Mutating a nanobody against ThiS

The target is the bacterial thiamine biosynthesis protein ThiS.

Target sequence: MNITINQQATELSDGATVADALAQLAPRPPFAVAINTVFVPKARYAEQALNDGDRLEVISPVTGG

Starting nanobody, numbered sequentially rather than by an antibody scheme: DVQLVESGGGLVQPGGSLRLSCAASGFTSKDDAFSWFRQAPGKEREFIGAIDWILGRTYYADSEKGRFTISRDNSKNTLYLQMNSLRPEDTAVYYCAAASNIYALFLGDADYWGQGTLVTVSS

Backbone model:
């Protein structure tokens, strides 16, 4: 399936979860996640399935630029 | 310095709509973010959604699923919460909150809170 992560096209296996997407991206903690503008709490990463065409955002606090 | 004043709460029938306002003043940070929360009687405070003021990006809790829309009026430093298809379960005190970054609001860790405005959904 094809999704975007922070507006970059990304291909994942069918049935992939938010946890799978994060394992591939390897973002530096701390961060928060939203799918199609819907906030996903950390406790749900492993169970939250992704669908083709989803827009995933990985949001970090910004310090010092 | 920062003041948040909610308004627009009241009694509304199930299936109705209501628009809440949050007048914000005293901001000096360019990275400010704003959010709406609510707290129903006997329940914990619940995140509704947030907006990044500069970029205008909005984020919502899953429980709202398109019934609620956050918007802003840049000229008046005012946020709005448009609530549609209201249900009795939406009865709560609604709070405006602000923080220096949107990440903090996702955690419920706001720097500033308003006093709240009561919304009652009942026939």
């Amino acid at each position: 399936m094809n999704i975007t992560i922070n507006q970059q096209a990304t291909e994942l296996s069918d049935g992939a979860t938010v946890a799978d997407a994060l394992a591939q991206l390897a973002p530096r903690p701390p961060f928060a996640v939203a799918i199609n503008t819907v906030f996903v709490p950390k406790a749900r990463y492993a169970e939250q399935a992704l669908n083709d065409g989803d827009r995933l955002e990985v949001i970090s606090p910004v310090t010092g630029g | 310095d920062v003041q948040l004043v909610e308004s627009g709460g009241g009694l509304v029938q199930p299936g109705g709509s209501l628009r809440l306002s949050c007048a914000a003043s005293g901001f000096t940070s360019k990275d400010d973010a704003f959010s709406w929360f609510r707290q129903a009687p006997g329940k914990e405070r619940e995140f509704i959604g947030a907006i990044d003021w500069i970029l205008g990006r909005t984020y919502y809790a899953d429980s709202e699923k398109g019934r609620f829309t956050i918007s802003r009026d840049n000229s008046k430093n005012t946020l709005y919460l448009q609530m549609n298809s209201l249900r009795p379960e939406d009865t709560a005190v609604y709070y405006c909150a602000a923080a220096s970054n949107i990440y903090a609001l996702f955690l419920g860790d706001a720097d500033y809170w308003g006093q709240g405005t009561l919304v009652t959904v009942s026939s």

All structures and binding effects described here are computed predictions, not measurements.

The first mutant is Asn101Glu/Tyr103His/Phe106Arg, in the binder's CDR3 loop. The starting design, our initial baseline, cannot be placed reliably on ThiS, so the old contacts are unknown. Predicted binding is worse than the baseline's. The mutant's placement is also uncertain, though trading two large aromatics for more polar side chains may cost hydrophobic surface.

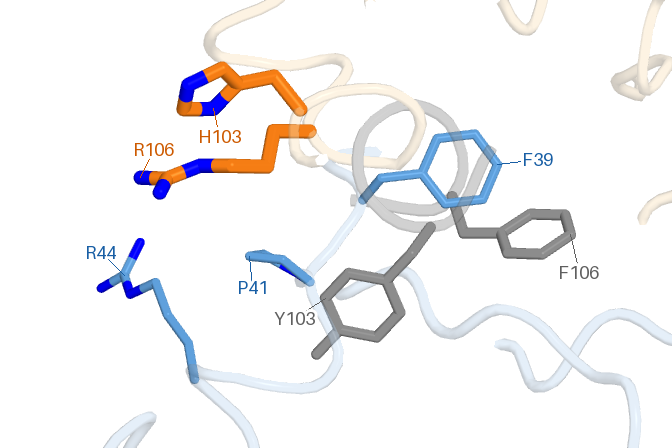
Phe106Arg and Tyr103His with target Phe39, Pro41 and Arg44; old side chains are gray, new ones orange and target residues blue. In every panel, a dashed line is a polar contact in that particular model; some don't hold up in repeat predictions, and the text doesn't count them.

Asn101Asp/Tyr103Leu puts an acid and an aliphatic side chain into the same loop of the starting design. The likely effect is that modelled binding gets neither stronger nor weaker. There is still no dependable binding mode to interpret, and the baseline stays.

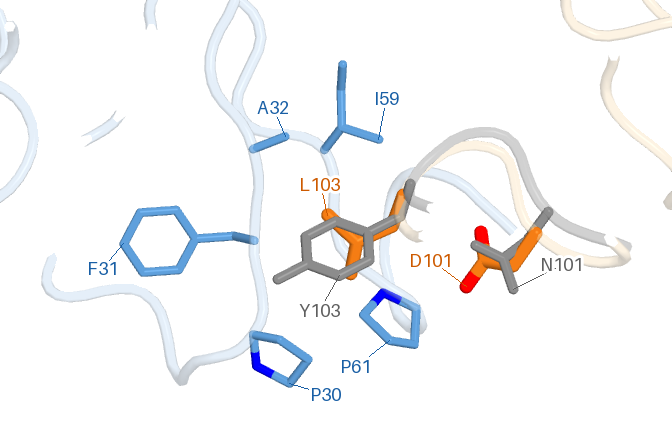
Tyr103Leu and Asn101Asp with target Pro30, Phe31, Ala32, Ile59 and Pro61.

Leu55Ser/Thr58Ala/Asn101Ser shrinks two CDR2 residues and one in CDR3, again with no known prior contacts. The predicted direction for binding is upward, and this becomes the baseline. The binder now settles into a defined position, where Ala58 grazes target Thr37 and neither serine makes a lasting contact. Smaller side chains may let their neighbors seat properly, but no single mutation can take the credit.

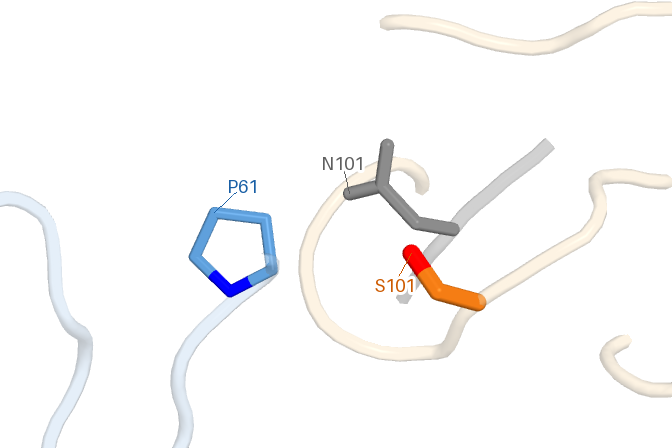
Asn101Ser with target Pro61.

Arg57Asn/Tyr103Trp replaces the binder's Arg57, which forms a salt bridge with target Glu57, and Tyr103, which lies against target Pro30, Phe31, Ala32, Ile59, Ser60 and Pro61. The prediction is that this may make the binder less potent than the baseline. Its position becomes uncertain again. Neutral asparagine cannot keep the salt bridge, and tryptophan may be too bulky for the tyrosine's site.

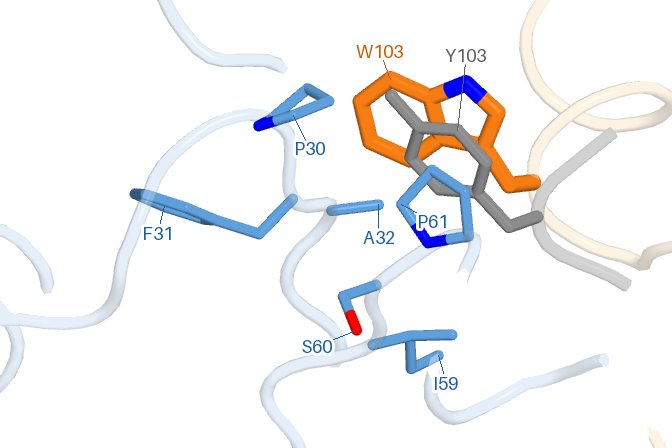
Tyr103Trp with target Pro30 to Ala32 and Ile59 to Pro61.

Next is Ala58Val/Tyr59Arg/Ile102Leu. The binder's Tyr59 covers target Ala34, Thr37, Phe39, Glu57 and Ile59 and hydrogen-bonds to that glutamate, while Ala58 brushes target Thr37 and Ile102 meets target Phe39. The modelled complex appears far less stable than the baseline, with no clear arrangement. Arginine might seem a good partner for the glutamate, but it is probably a poor substitute for a ring on this largely nonpolar patch. The other two mutations may also contribute.

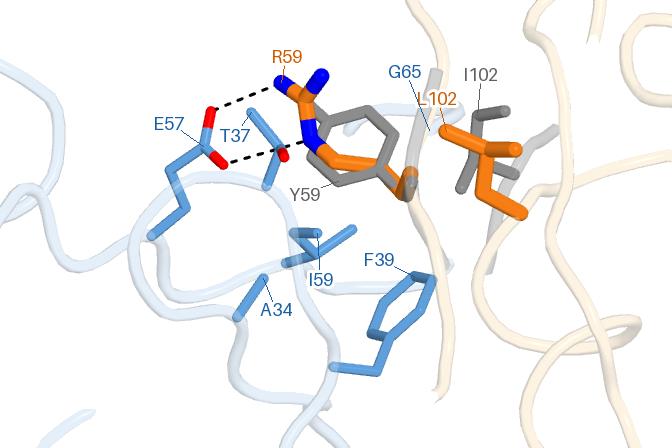
Tyr59Arg and Ile102Leu with target Ala34, Thr37, Phe39, Glu57 and Ile59.

Arg57Asn/Ala58Thr changes the binder residues that pair with target Glu57 and skim target Thr37. Per the model, it probably impairs recognition, and no reliable placement emerges. Losing the charge pair is a plausible cause, although the return of the original threonine could matter too.

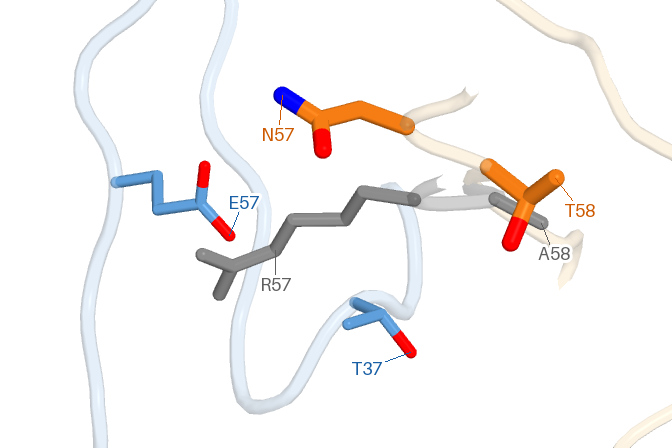
Arg57Asn and Ala58Thr with target Thr37 and Glu57.

Tyr59Thr/Phe106Tyr alters the binder's broadly contacting Tyr59 along with Phe106, which rests on target Ala32 and Phe39. Computed binding is far worse than the baseline's, and the new contacts cannot be assigned. Threonine keeps a hydroxyl but is probably too short to cover the tyrosine's patch. The hydroxyl added at 106 is not tested separately.

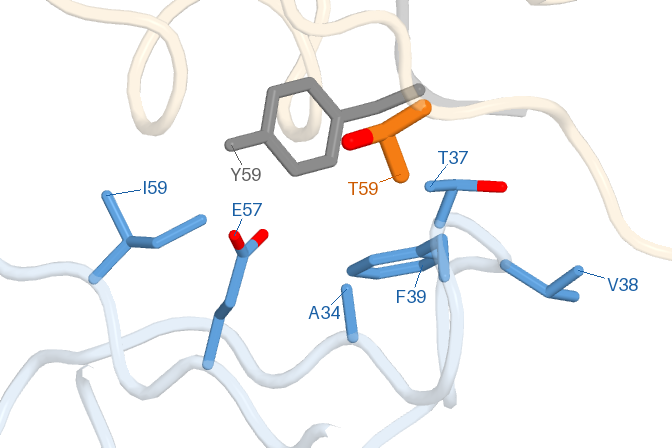
Tyr59Thr with target Ala34, Thr37, Phe39, Glu57 and Ile59.

Arg57Lys/Phe106Leu swaps the binder's partner for target Glu57 and its ring on target Ala32 and Phe39. Binding is expected to get neither stronger nor weaker, so the baseline stays. Lys57 keeps the salt bridge, and Leu106 still reaches target Phe39, though not Ala32. Positive charge at binder position 57 seems to matter more than which residue supplies it.

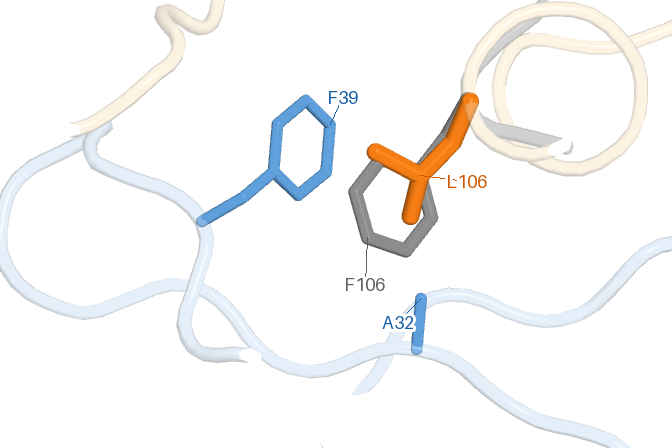
Phe106Leu with target Ala32 and Phe39.

Arg57Lys/Tyr103Phe/Phe106Ser revisits those two sites and removes the hydroxyl from binder Tyr103, which sits between the target's Pro30 and Pro61 loops. Predicted binding shows no real movement, and the baseline is kept. The salt bridge persists, Phe103 retains the tyrosine's contacts except target Ile59, and Ser106 touches target Phe39. This suggests that the ring does most of the work at 103, and that phenylalanine is dispensable at 106.

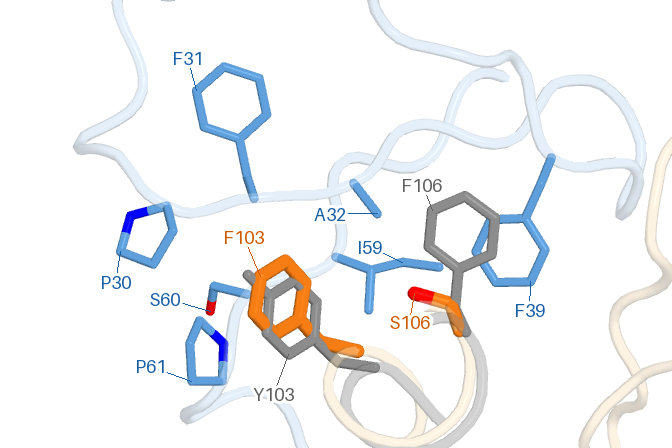
Tyr103Phe and Phe106Ser with target Pro30 to Ala32, Phe39 and Ile59 to Pro61.

Ala58Gln/Phe106Trp enlarges the binder's light contact with target Thr37 and its ring on target Ala32 and Phe39. By prediction, the pair may make the binder more potent, and it becomes the baseline. Gln58 still only grazes Thr37, while Trp106 lies against target Phe39 and Pro41, and binder Tyr103 loses target Ile59. The larger ring's reach to the proline is a plausible source of the gain, though the glutamine may share in it.

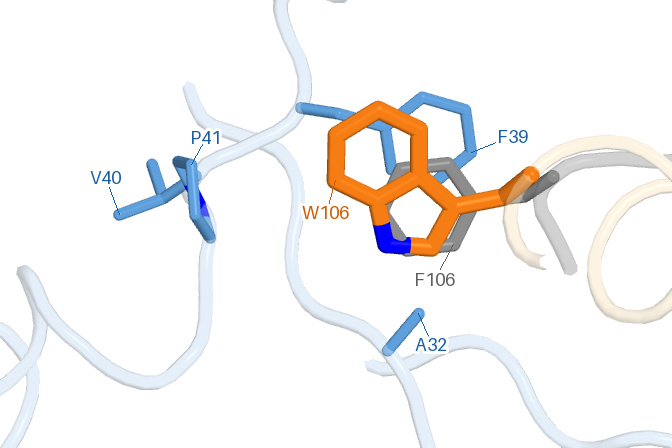
Phe106Trp with target Ala32, Phe39, Val40 and Pro41.

Tyr59Lys/Tyr103His replaces two binder tyrosines, one on the patch around target Ala34 and Glu57, the other between target Pro30 and Pro61. The computed complex appears far less stable than the baseline and has no well-defined geometry. Flexible, charged lysine and smaller, more polar histidine probably cover these nonpolar surfaces poorly.

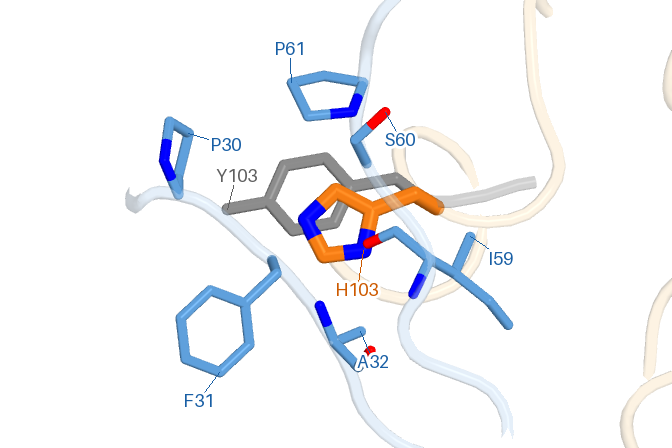
Tyr103His, overlaid on the baseline complex, with target Pro30 to Ala32 and Ile59 to Pro61.

Ser101Asp/Trp106Phe changes a binder serine that now just reaches target Pro61, plus the tryptophan on target Phe39 and Pro41. Per the model, recognition is probably much impaired, and the binder's location becomes unclear. Since phenylalanine at 106 supports a defined complex in an earlier baseline, the smaller ring may not be the whole story. A negative charge at the edge of the interface could add to the cost.

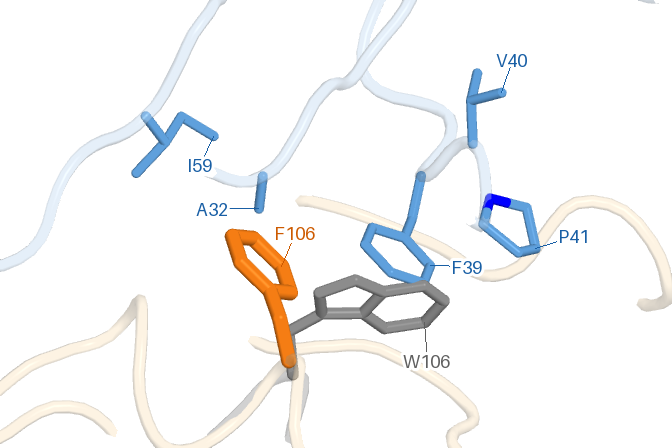
Trp106Phe with target Ala32, Phe39, Val40, Pro41 and Ile59.

Trp106Leu/Asp111Ala replaces the same tryptophan and a CDR3 aspartate with no persistent target contact. Predicted binding is worse than the baseline's. Leu106 keeps target Phe39 but not Pro41, Ala111 stays out of contact, and binder Tyr59 and Ile102 both lose their packing against Phe39. Leucine looked comparable to phenylalanine earlier, but it seems unable to hold this cluster together as tryptophan does.

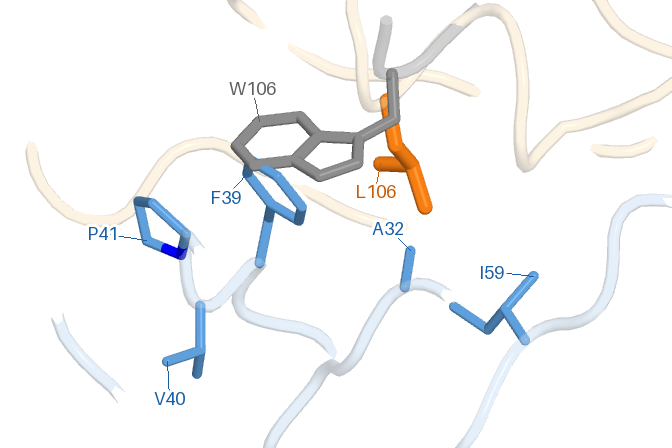
Trp106Leu with target Ala32, Phe39, Val40, Pro41 and Ile59.

Gln58Pro/Tyr59Ala/Ser100Thr changes the binder's glutamine beside target Thr37, its tyrosine bonded to target Glu57, and a serine with no regular partner. The likely effect is much weaker modelled binding, with no trustworthy placement. Alanine removes both the ring and its hydrogen bond, and proline may distort the neighboring backbone.

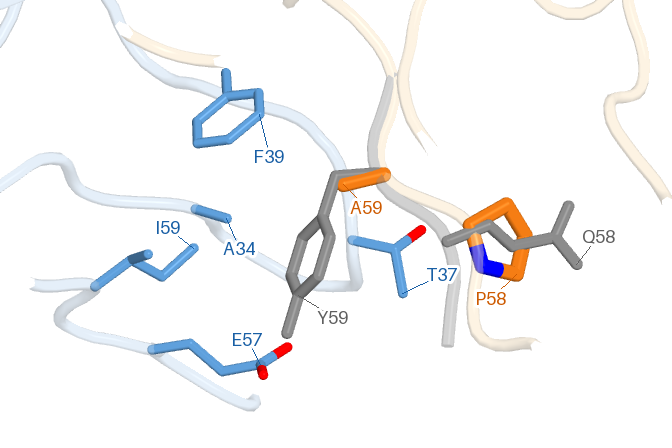
Tyr59Ala and Gln58Pro, overlaid on the baseline complex, with target Ala34, Thr37, Phe39, Glu57 and Ile59.

Asp52Phe/Ala104Tyr puts aromatics at a CDR2 and a CDR3 position, neither of which touches the target consistently. The predicted direction for binding is sharply upward, and this becomes the baseline. Tyr104 now lies against target Pro61, a pairing that suits aromatic rings, while Phe52 makes no lasting target contact. The phenylalanine might help shape the binder's own loops, but the contacts do not show this, and the two effects cannot be separated.

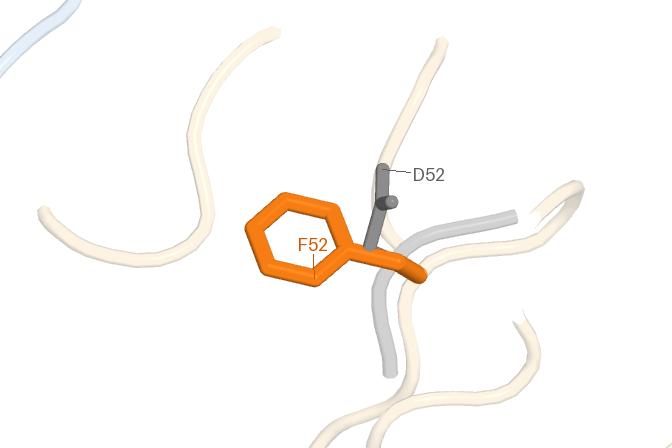
Asp52Phe, with no target residue near enough to draw.

Ile102Val/Trp106Gly trims a binder isoleucine that now skims target Phe39 and Ile59, and removes the ring on target Phe39 and Pro41. The model suggests this may leave the binder less potent than the baseline. Val102 settles against target Ile59, but Gly106 hardly reaches Phe39. Binder Ser55 gains contact with target Gly65, Ser101 hydrogen-bonds to the backbone of target Thr63, and binder Arg57 comes near the like-charged target Arg55. The lost ring, perhaps with that repulsion, probably outweighs the new contacts.

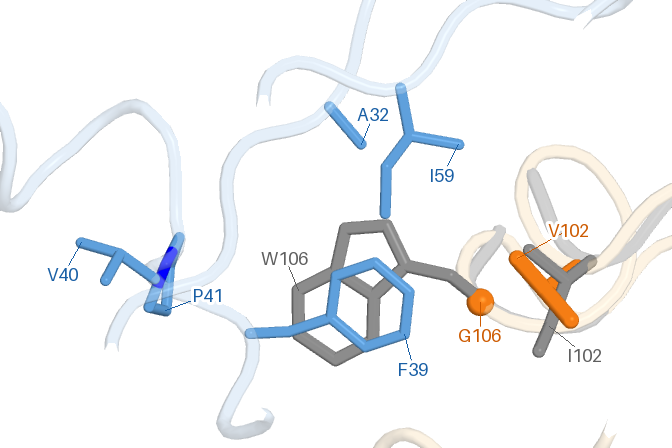
Trp106Gly and Ile102Val with target Ala32, Phe39, Val40, Pro41 and Ile59.

The best design overall carries Asp52Phe/Leu55Ser/Thr58Gln/Asn101Ser/Ala104Tyr/Phe106Trp relative to the start. It is predicted to bind far better than the starting nanobody, with moderate confidence in the modelled interface.

Final sequence: DVQLVESGGGLVQPGGSLRLSCAASGFTSKDDAFSWFRQAPGKEREFIGAIFWISGRQYYADSEKGRFTISRDNSKNTLYLQMNSLRPEDTAVYYCAAASSIYYLWLGDADYWGQGTLVTVSS

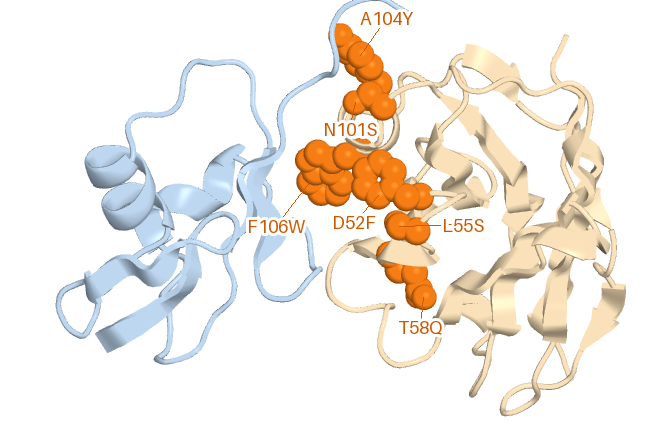
The final complex, with ThiS pale blue, the binder pale orange and side chains that differ from the start as orange spheres.

The predictions favor a binder that covers the nonpolar strand and loop surface of ThiS with aromatic rings. Binder Tyr59 spans target Ala34, Thr37, Phe39 and Ile59 and hydrogen-bonds to target Glu57. Binder position 103 suits tyrosine or phenylalanine between the target's Pro30 and Pro61 loops, Tyr104 adds cover on Pro61, and tryptophan is favored at 106 against target Phe39 and Pro41. Arginine or lysine at binder position 57 supplies the salt bridge. The framework takes part too: binder Phe47 meets target Phe39, and binder Tyr60 makes backbone-to-backbone hydrogen bonds with target Thr37 and Phe39.

The predictions argue most strongly against replacing binder Tyr59, since every mutant that does so fares far worse. They also discourage removing the binder's positive charge at 57, shrinking Trp106, putting histidine or tryptophan at 103, and possibly placing an acid at 101. Every mutant combines several mutations, so each of these preferences is an inference.